Scientist: The target is a small secreted protein from Aspergillus: MVSLHTLLTSALALTGTTAAASTNSTNTLNITVIGAHNNQSTLECWALTPGFAHSTQPGTEQNMLQAMGPAAGGSNVSYMVIQPRTDNGLHNAPTAQWVIFLSGLAHIALPHSPEEAYIRGGKYGAILALDTPDRSDGHLTDYPSDEETVAVEVPLAAVPGHRVLHGGGCKEEQKW

The starting minibinder is: MIYEEIKKEYNEFIKKYGKINSIIKTRYEYVKEKYEKKEISEEELKKWREALKRDYEEFKEYPIDLN

Here is the predicted structure of the unmutated complex.
Amino acid sequence: MVSLHTLLTSALALTGTTAAASTNSTNTLNITVIGAHNNQSTLECWALTPGFAHSTQPGTEQNMLQAMGPAAGGSNVSYMVIQPRTDNGLHNAPTAQWVIFLSGLAHIALPHSPEEAYIRGGKYGAILALDTPDRSDGHLTDYPSDEETVAVEVPLAAVPGHRVLHGGGCKEEQKW
Amino acid sequence: MIYEEIKKEYNEFIKKYGKINSIIKTRYEYVKEKYEKKEISEEELKKWREALKRDYEEFKEYPIDLN
Repeated sequence: MVSLHTLLTSALALTGTTAAASTNSTNTLNITVIGAHNNQSTLECWALTPGFAHSTQPGTEQNMLQAMGPAAGGSNVSYMVIQPRTDNGLHNAPTAQWVIFLSGLAHIALPHSPEEAYIRGGKYGAILALDTPDRSDGHLTDYPSDEETVAVEVPLAAVPGHRVLHGGGCKEEQKW
Repeated sequence: MIYEEIKKEYNEFIKKYGKINSIIKTRYEYVKEKYEKKEISEEELKKWREALKRDYEEFKEYPIDLN
């Protein structure tokens, strides 16, 4: 799939690499991260490392897998349903966790920085939330859509390997 | 002065809608505090004004239910 997508882009062979703004040349899952620094929540865009690799399960070798870090053993995975137009205000991540939005729209803002991120549920809905109460005063969310916003929360035992691409959440063209 | 425009825009929004979401309120109060303490530059205020304007536009399009 990735090679076919890349070949189609290359066949146009135009200068100005407009496709480069929309492509993930590092072959990584790039994700928005709600982090913490000096007791303040932050937003960053991370490329997970190592990146996508072929499946090692016999029969599925054509599929690409991205490691997302070790799950916290014994912790619950939660399914969260948020009503349309909800204002959740200021809060922290209860634990280091993946938040994987399946539907809706999350608006994440910081109380100490003008940075913000919009996370649309679906293909690009996975983010990390790392701003536990011992690390920051929290972040702000609301859900500016007429749909329910649905997410799965997966606690982590450790932060996955990554490279910081920049401050601020990932831009639309950086998502894989 | 950029802070005076931020203050004016915030007050106009409250007067017009009577409600304000947690994002707008918390961020305005932070900017006000930093301005009064002289801990925020004009460059930073420009960025904050742009962020608050986006927050106002979101609210106009998708009014958030306030507790």

Colleague: Every structure and outcome here is computed, with nothing measured in a lab.

Scientist: Does the binder hold on more tightly with tyrosine 62 to asparagine, alanine 51 to leucine and aspartate 65 to isoleucine?

Colleague: Seemingly not; its predicted grip loosens. In helix 3, Tyr62 lies against the target's Arg85 and Pro144 through Asp146, whereas Asn62 only hydrogen-bonds to Arg85. That lost packing may matter, though the other changes could contribute.

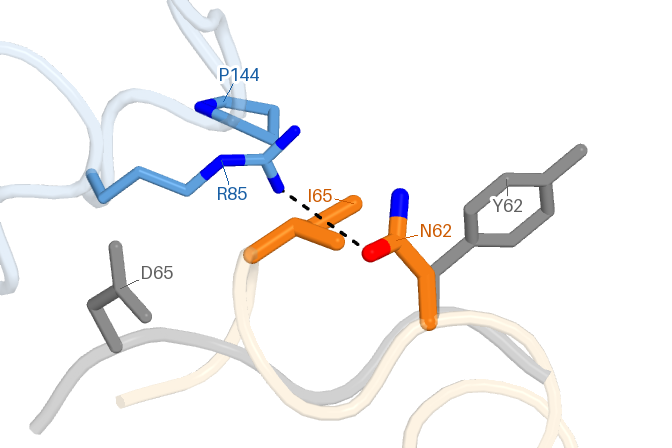
Tyrosine 62 to asparagine and aspartate 65 to isoleucine (old side chains gray, new orange), with target Arg85 and Pro144 (blue). Here and below, any dashes link polar atoms that lie close in one sampled model; the text counts only contacts that most of the models share.

Scientist: Does isoleucine 64 to glycine push predicted affinity up or down?

Colleague: Neither, it seems. Packing against target Arg85, Asp87 and Asp142 disappears, so this side chain looks dispensable. The incumbent, our best design so far, stays.

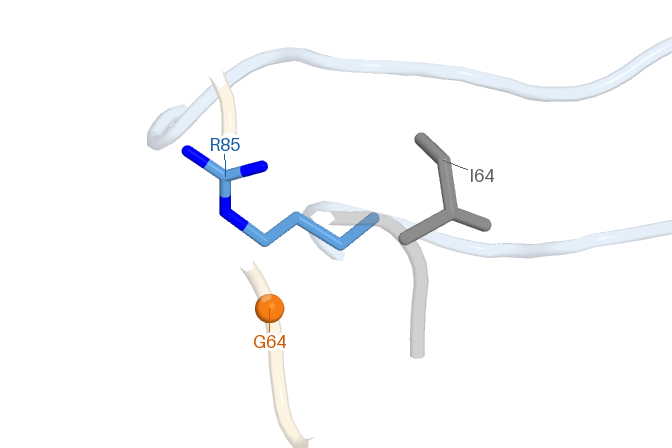
Isoleucine 64 to glycine, with target Arg85.

Scientist: Is tryptophan 48 to tyrosine, with glutamate 58 to phenylalanine and proline 63 to glutamate, an upgrade?

Colleague: No, a predicted downgrade. Position 48 loses target His112, position 58 its hydrogen bonds to target His107 and Tyr118, and position 63 its backbone bond to target Arg85. Any of these could be responsible.

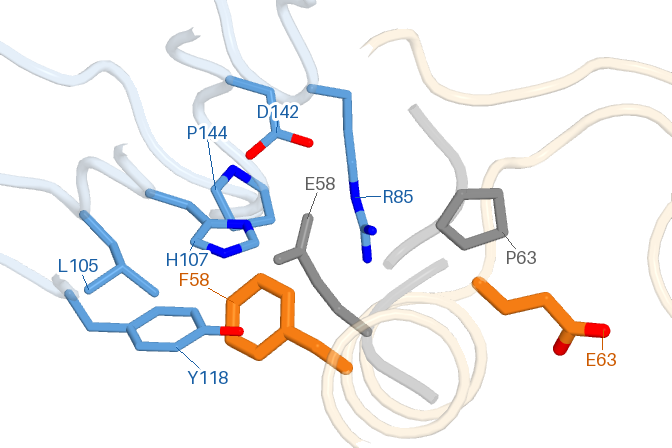
Glutamate 58 to phenylalanine and proline 63 to glutamate, with target Arg85, His107 and Tyr118.

Scientist: Should we expect improvement from serine 22 to arginine?

Colleague: No, expect no meaningful difference. This helix 2 serine already hydrogen-bonds to target Asp87. Arginine adds a salt bridge there, perhaps offset by the cost of immobilizing a long side chain. Serine stays.

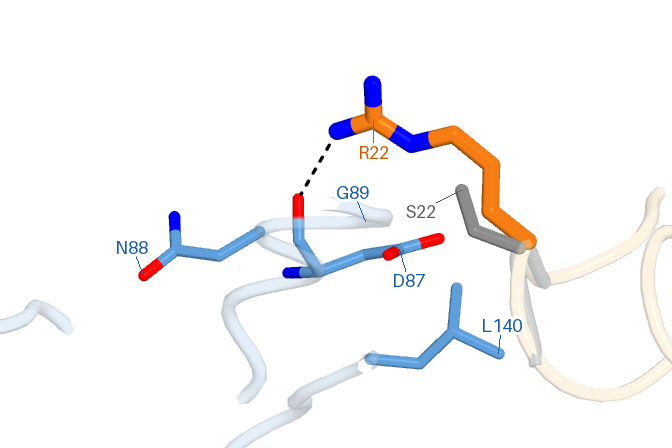
Serine 22 to arginine, with target Asp87 and Gly89.

Scientist: Does arginine 27 to aspartate tighten the hold?

Colleague: Seemingly not; the predicted grip loosens drastically. From helix 2, Arg27 hydrogen-bonds to the target backbone at Leu110, Ser113, Pro114 and Glu115, and pairs with Glu116 beside them. Aspartate cannot donate those bonds and would probably repel that glutamate. The variant has no reliable placement.

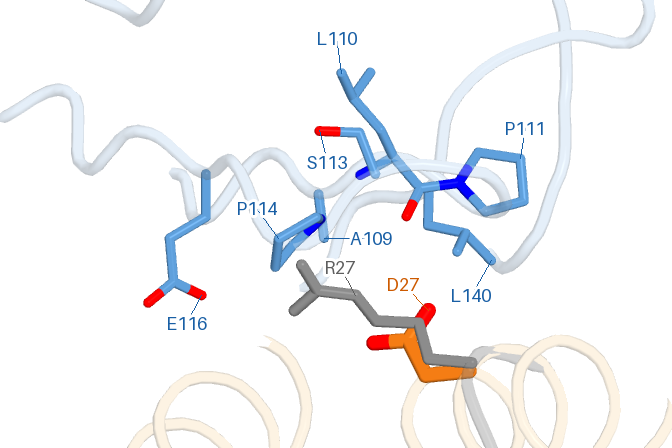
Arginine 27 to aspartate, overlaid on the earlier pose, with target Leu110, Ser113 and Glu116.

Scientist: Which way does asparagine 21 to threonine move affinity?

Colleague: Up, in the prediction, so it enters the incumbent. This loop residue gives up a hydrogen bond to target Asp142 and merely grazes target Asp87. Binder Glu58 is no longer near the like-charged Asp142, but loses target His107. The contacts offer no clear explanation.

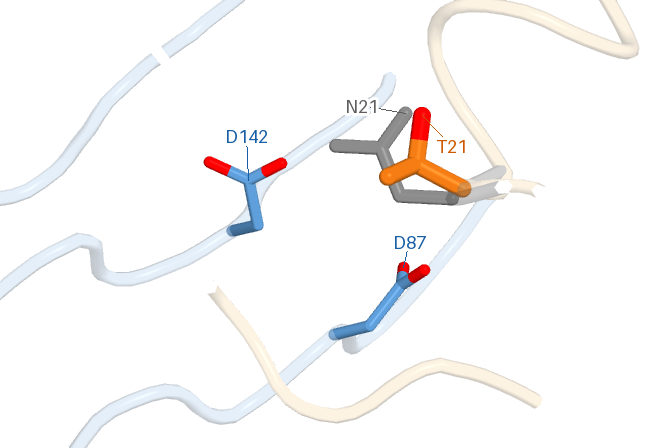
Asparagine 21 to threonine, with target Asp87 and Asp142.

Scientist: Is combining isoleucine 23 to lysine, alanine 51 to leucine and aspartate 55 to asparagine an upgrade?

Colleague: No, a steep predicted downgrade. Ile23 rests on the target's strand residues His107, Ala109 and Leu140. Lysine gains a salt bridge to target Asp142 but leaves Leu140, and binder Arg54 loses its bridge to target Glu116. I suspect burying a charge on that largely nonpolar patch is costly, though lysine isn't tested alone.

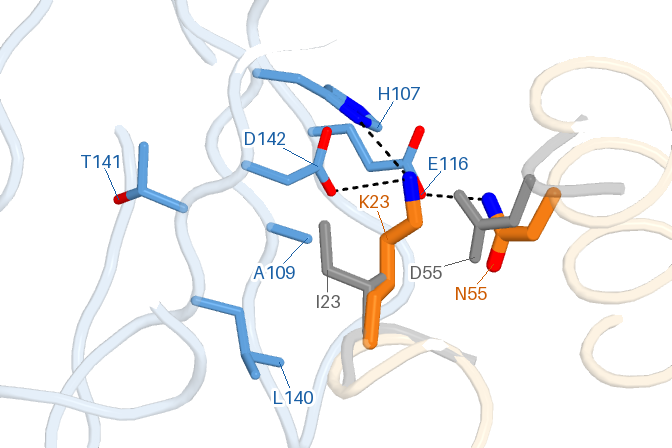
Isoleucine 23 to lysine and aspartate 55 to asparagine, with target His107, Glu116, Leu140 and Asp142.

Scientist: Should lysine 47 to tyrosine improve the binder?

Colleague: Expect much the same, so lysine stays. The ring settles against target Pro114, which lysine only brushes, while binder Ile23 loses target Leu140. These effects may cancel.

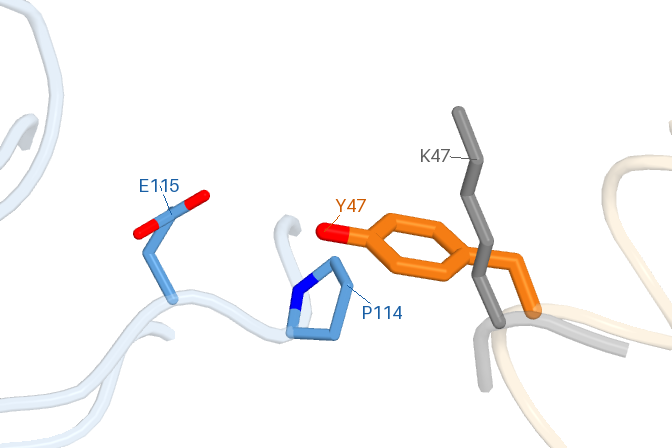
Lysine 47 to tyrosine, with target Pro114 and Glu115.

Scientist: Is the hold tighter with aspartate 55 to asparagine, proline 63 to tyrosine and isoleucine 64 to alanine?

Colleague: Seemingly yes, as modelled, and all three carry forward. Asn55 replaces a like charge near target Glu116 with a hydrogen bond. Tyr63 lies against target Arg85, Asp142 and Pro144 and hydrogen-bonds to Asp142, taking over surface that position 64 vacates. Both reduced repulsion and the new ring plausibly help, but their shares are unknown.

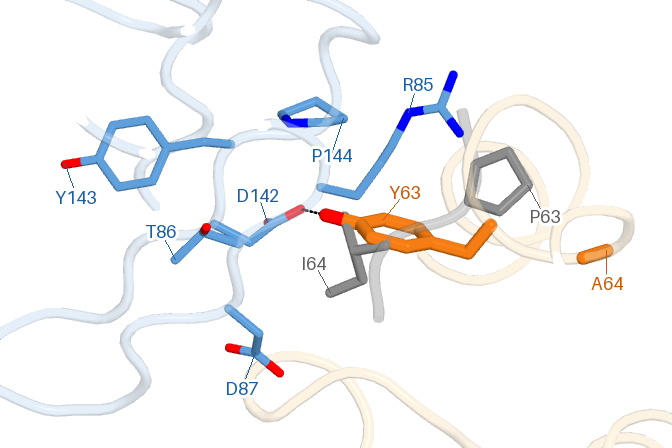
Proline 63 to tyrosine and isoleucine 64 to alanine, with target Arg85, Asp142 and Pro144.

Scientist: Does asparagine 11 to glutamate raise or lower predicted affinity?

Colleague: Neither, apparently, so it isn't kept. This helix 1 position makes no lasting target contact with either side chain.

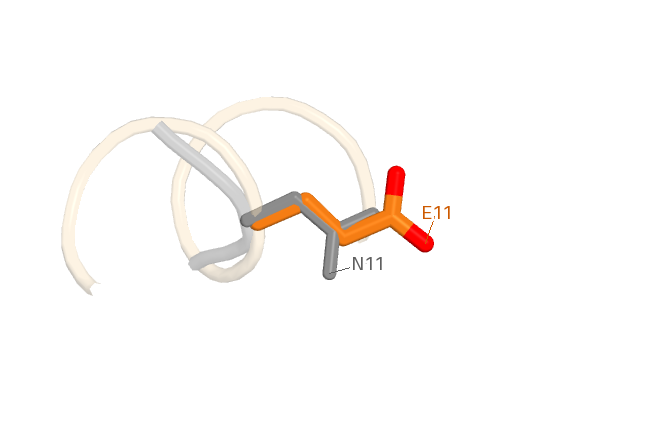
Asparagine 11 to glutamate, with no target residue close enough to draw.

Scientist: Are arginine 27 to leucine, glutamate 58 to tyrosine and leucine 66 to arginine an upgrade together?

Colleague: No, a large predicted downgrade. Leu27 forfeits arginine's bonds to the target backbone and its salt bridge, and position 66 leaves target Arg85. Tyr58 spreads across target His107, Tyr118, Asp142 and Pro144, but that doesn't rescue the combination.

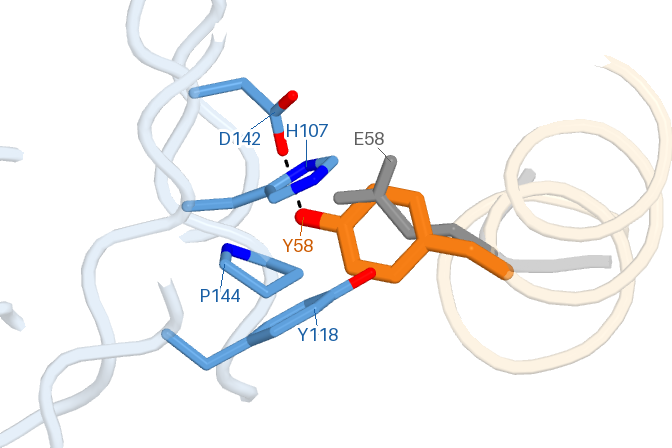
Glutamate 58 to tyrosine, with target His107, Tyr118, Asp142 and Pro144.

Scientist: If we introduce glycine 18 to lysine, threonine 26 to valine and leucine 52 to phenylalanine, should we expect improvement?

Colleague: Yes, improvement is expected, and this becomes the incumbent. Val26 loses target Pro111 but keeps Leu140, a suitably nonpolar partner. Binder Glu58 gains contact with target Tyr118 and Pro144. Positions 18 and 52 have no steady hold on the target before or after, so any contribution may come through the binder's fold. No single change can be credited.

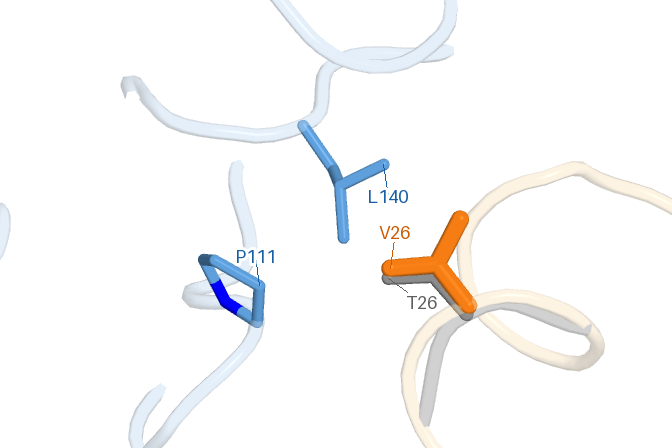
Threonine 26 to valine, with target Pro111 and Leu140.

Scientist: Does the grip tighten with arginine 27 to tyrosine, alanine 51 to histidine and tyrosine 62 to glutamine?

Colleague: Seemingly not; it is predicted to loosen greatly. No dependable bound arrangement emerges. Losing Arg27's network is the likeliest cause, although replacing Ala51 against target Pro114 and Tyr62 against target Pro144 could add to it.

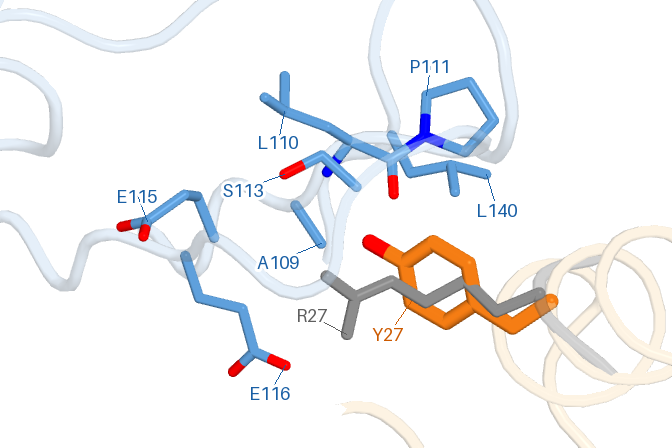
Arginine 27 to tyrosine, overlaid on the earlier pose, with target Leu110, Ser113 and Glu116.

Scientist: Does asparagine 55 to arginine send affinity up or down?

Colleague: Down, by the prediction. Arginine turns the hydrogen bond with target Glu116 into a salt bridge and reaches target His107 and Tyr118. Meanwhile, binder Ile23 and Glu58 lose His107, suggesting that the longer side chain displaces useful neighbors.

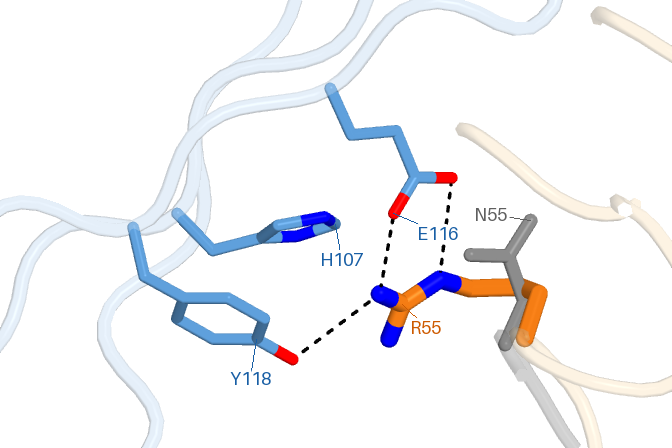
Asparagine 55 to arginine, with target His107, Glu116 and Tyr118.

Scientist: Is arginine 27 to methionine an upgrade?

Colleague: No, a severe predicted downgrade. Methionine is long but lacks arginine's charge and hydrogen-bond donors, and it finds no stable target contact. Binder Arg54 picks up target Pro114 and Glu116, apparently without compensating.

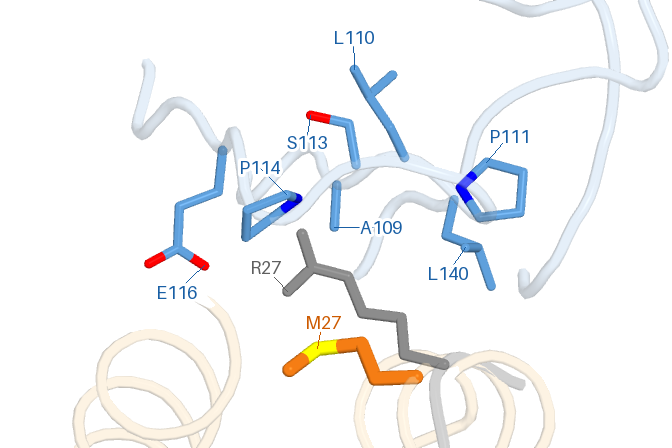
Arginine 27 to methionine, with target Leu110, Pro114 and Glu116.

Scientist: Which design is best overall?

Colleague: The incumbent carrying Lys18, Thr21, Val26, Phe52, Asn55, Tyr63 and Ala64, predicted to be far better than the start: MIYEEIKKEYNEFIKKYKKITSIIKVRYEYVKEKYEKKEISEEELKKWREAFKRNYEEFKEYYADLN

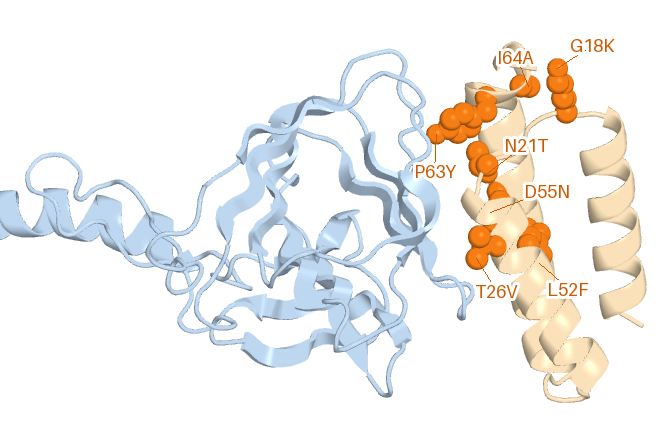
The final complex, with the target pale blue, the binder pale orange and changed side chains as orange spheres.

Scientist: What does this target want from a binder?

Colleague: Above all, the predictions favor arginine at 27, bonding to the target backbone around Pro114 and pairing with Glu116. Around it, the best design sets nonpolar Ile23 and Val26 against target Leu140, and Trp48 along the target loop from His112 to Pro114.

The favored combinations also place neutral, polar Asn55 by target Glu116, a hydrogen-bonding Glu58 by target His107 and Tyr118, and aromatic Tyr62 and Tyr63 against target Pro144. Threonine is preferred to asparagine at 21.

The predictions argue against replacing Arg27 or putting arginine at 55. Less certainly, because those changes come in groups, they also disfavor a charge at 23 and removing the ring at 62.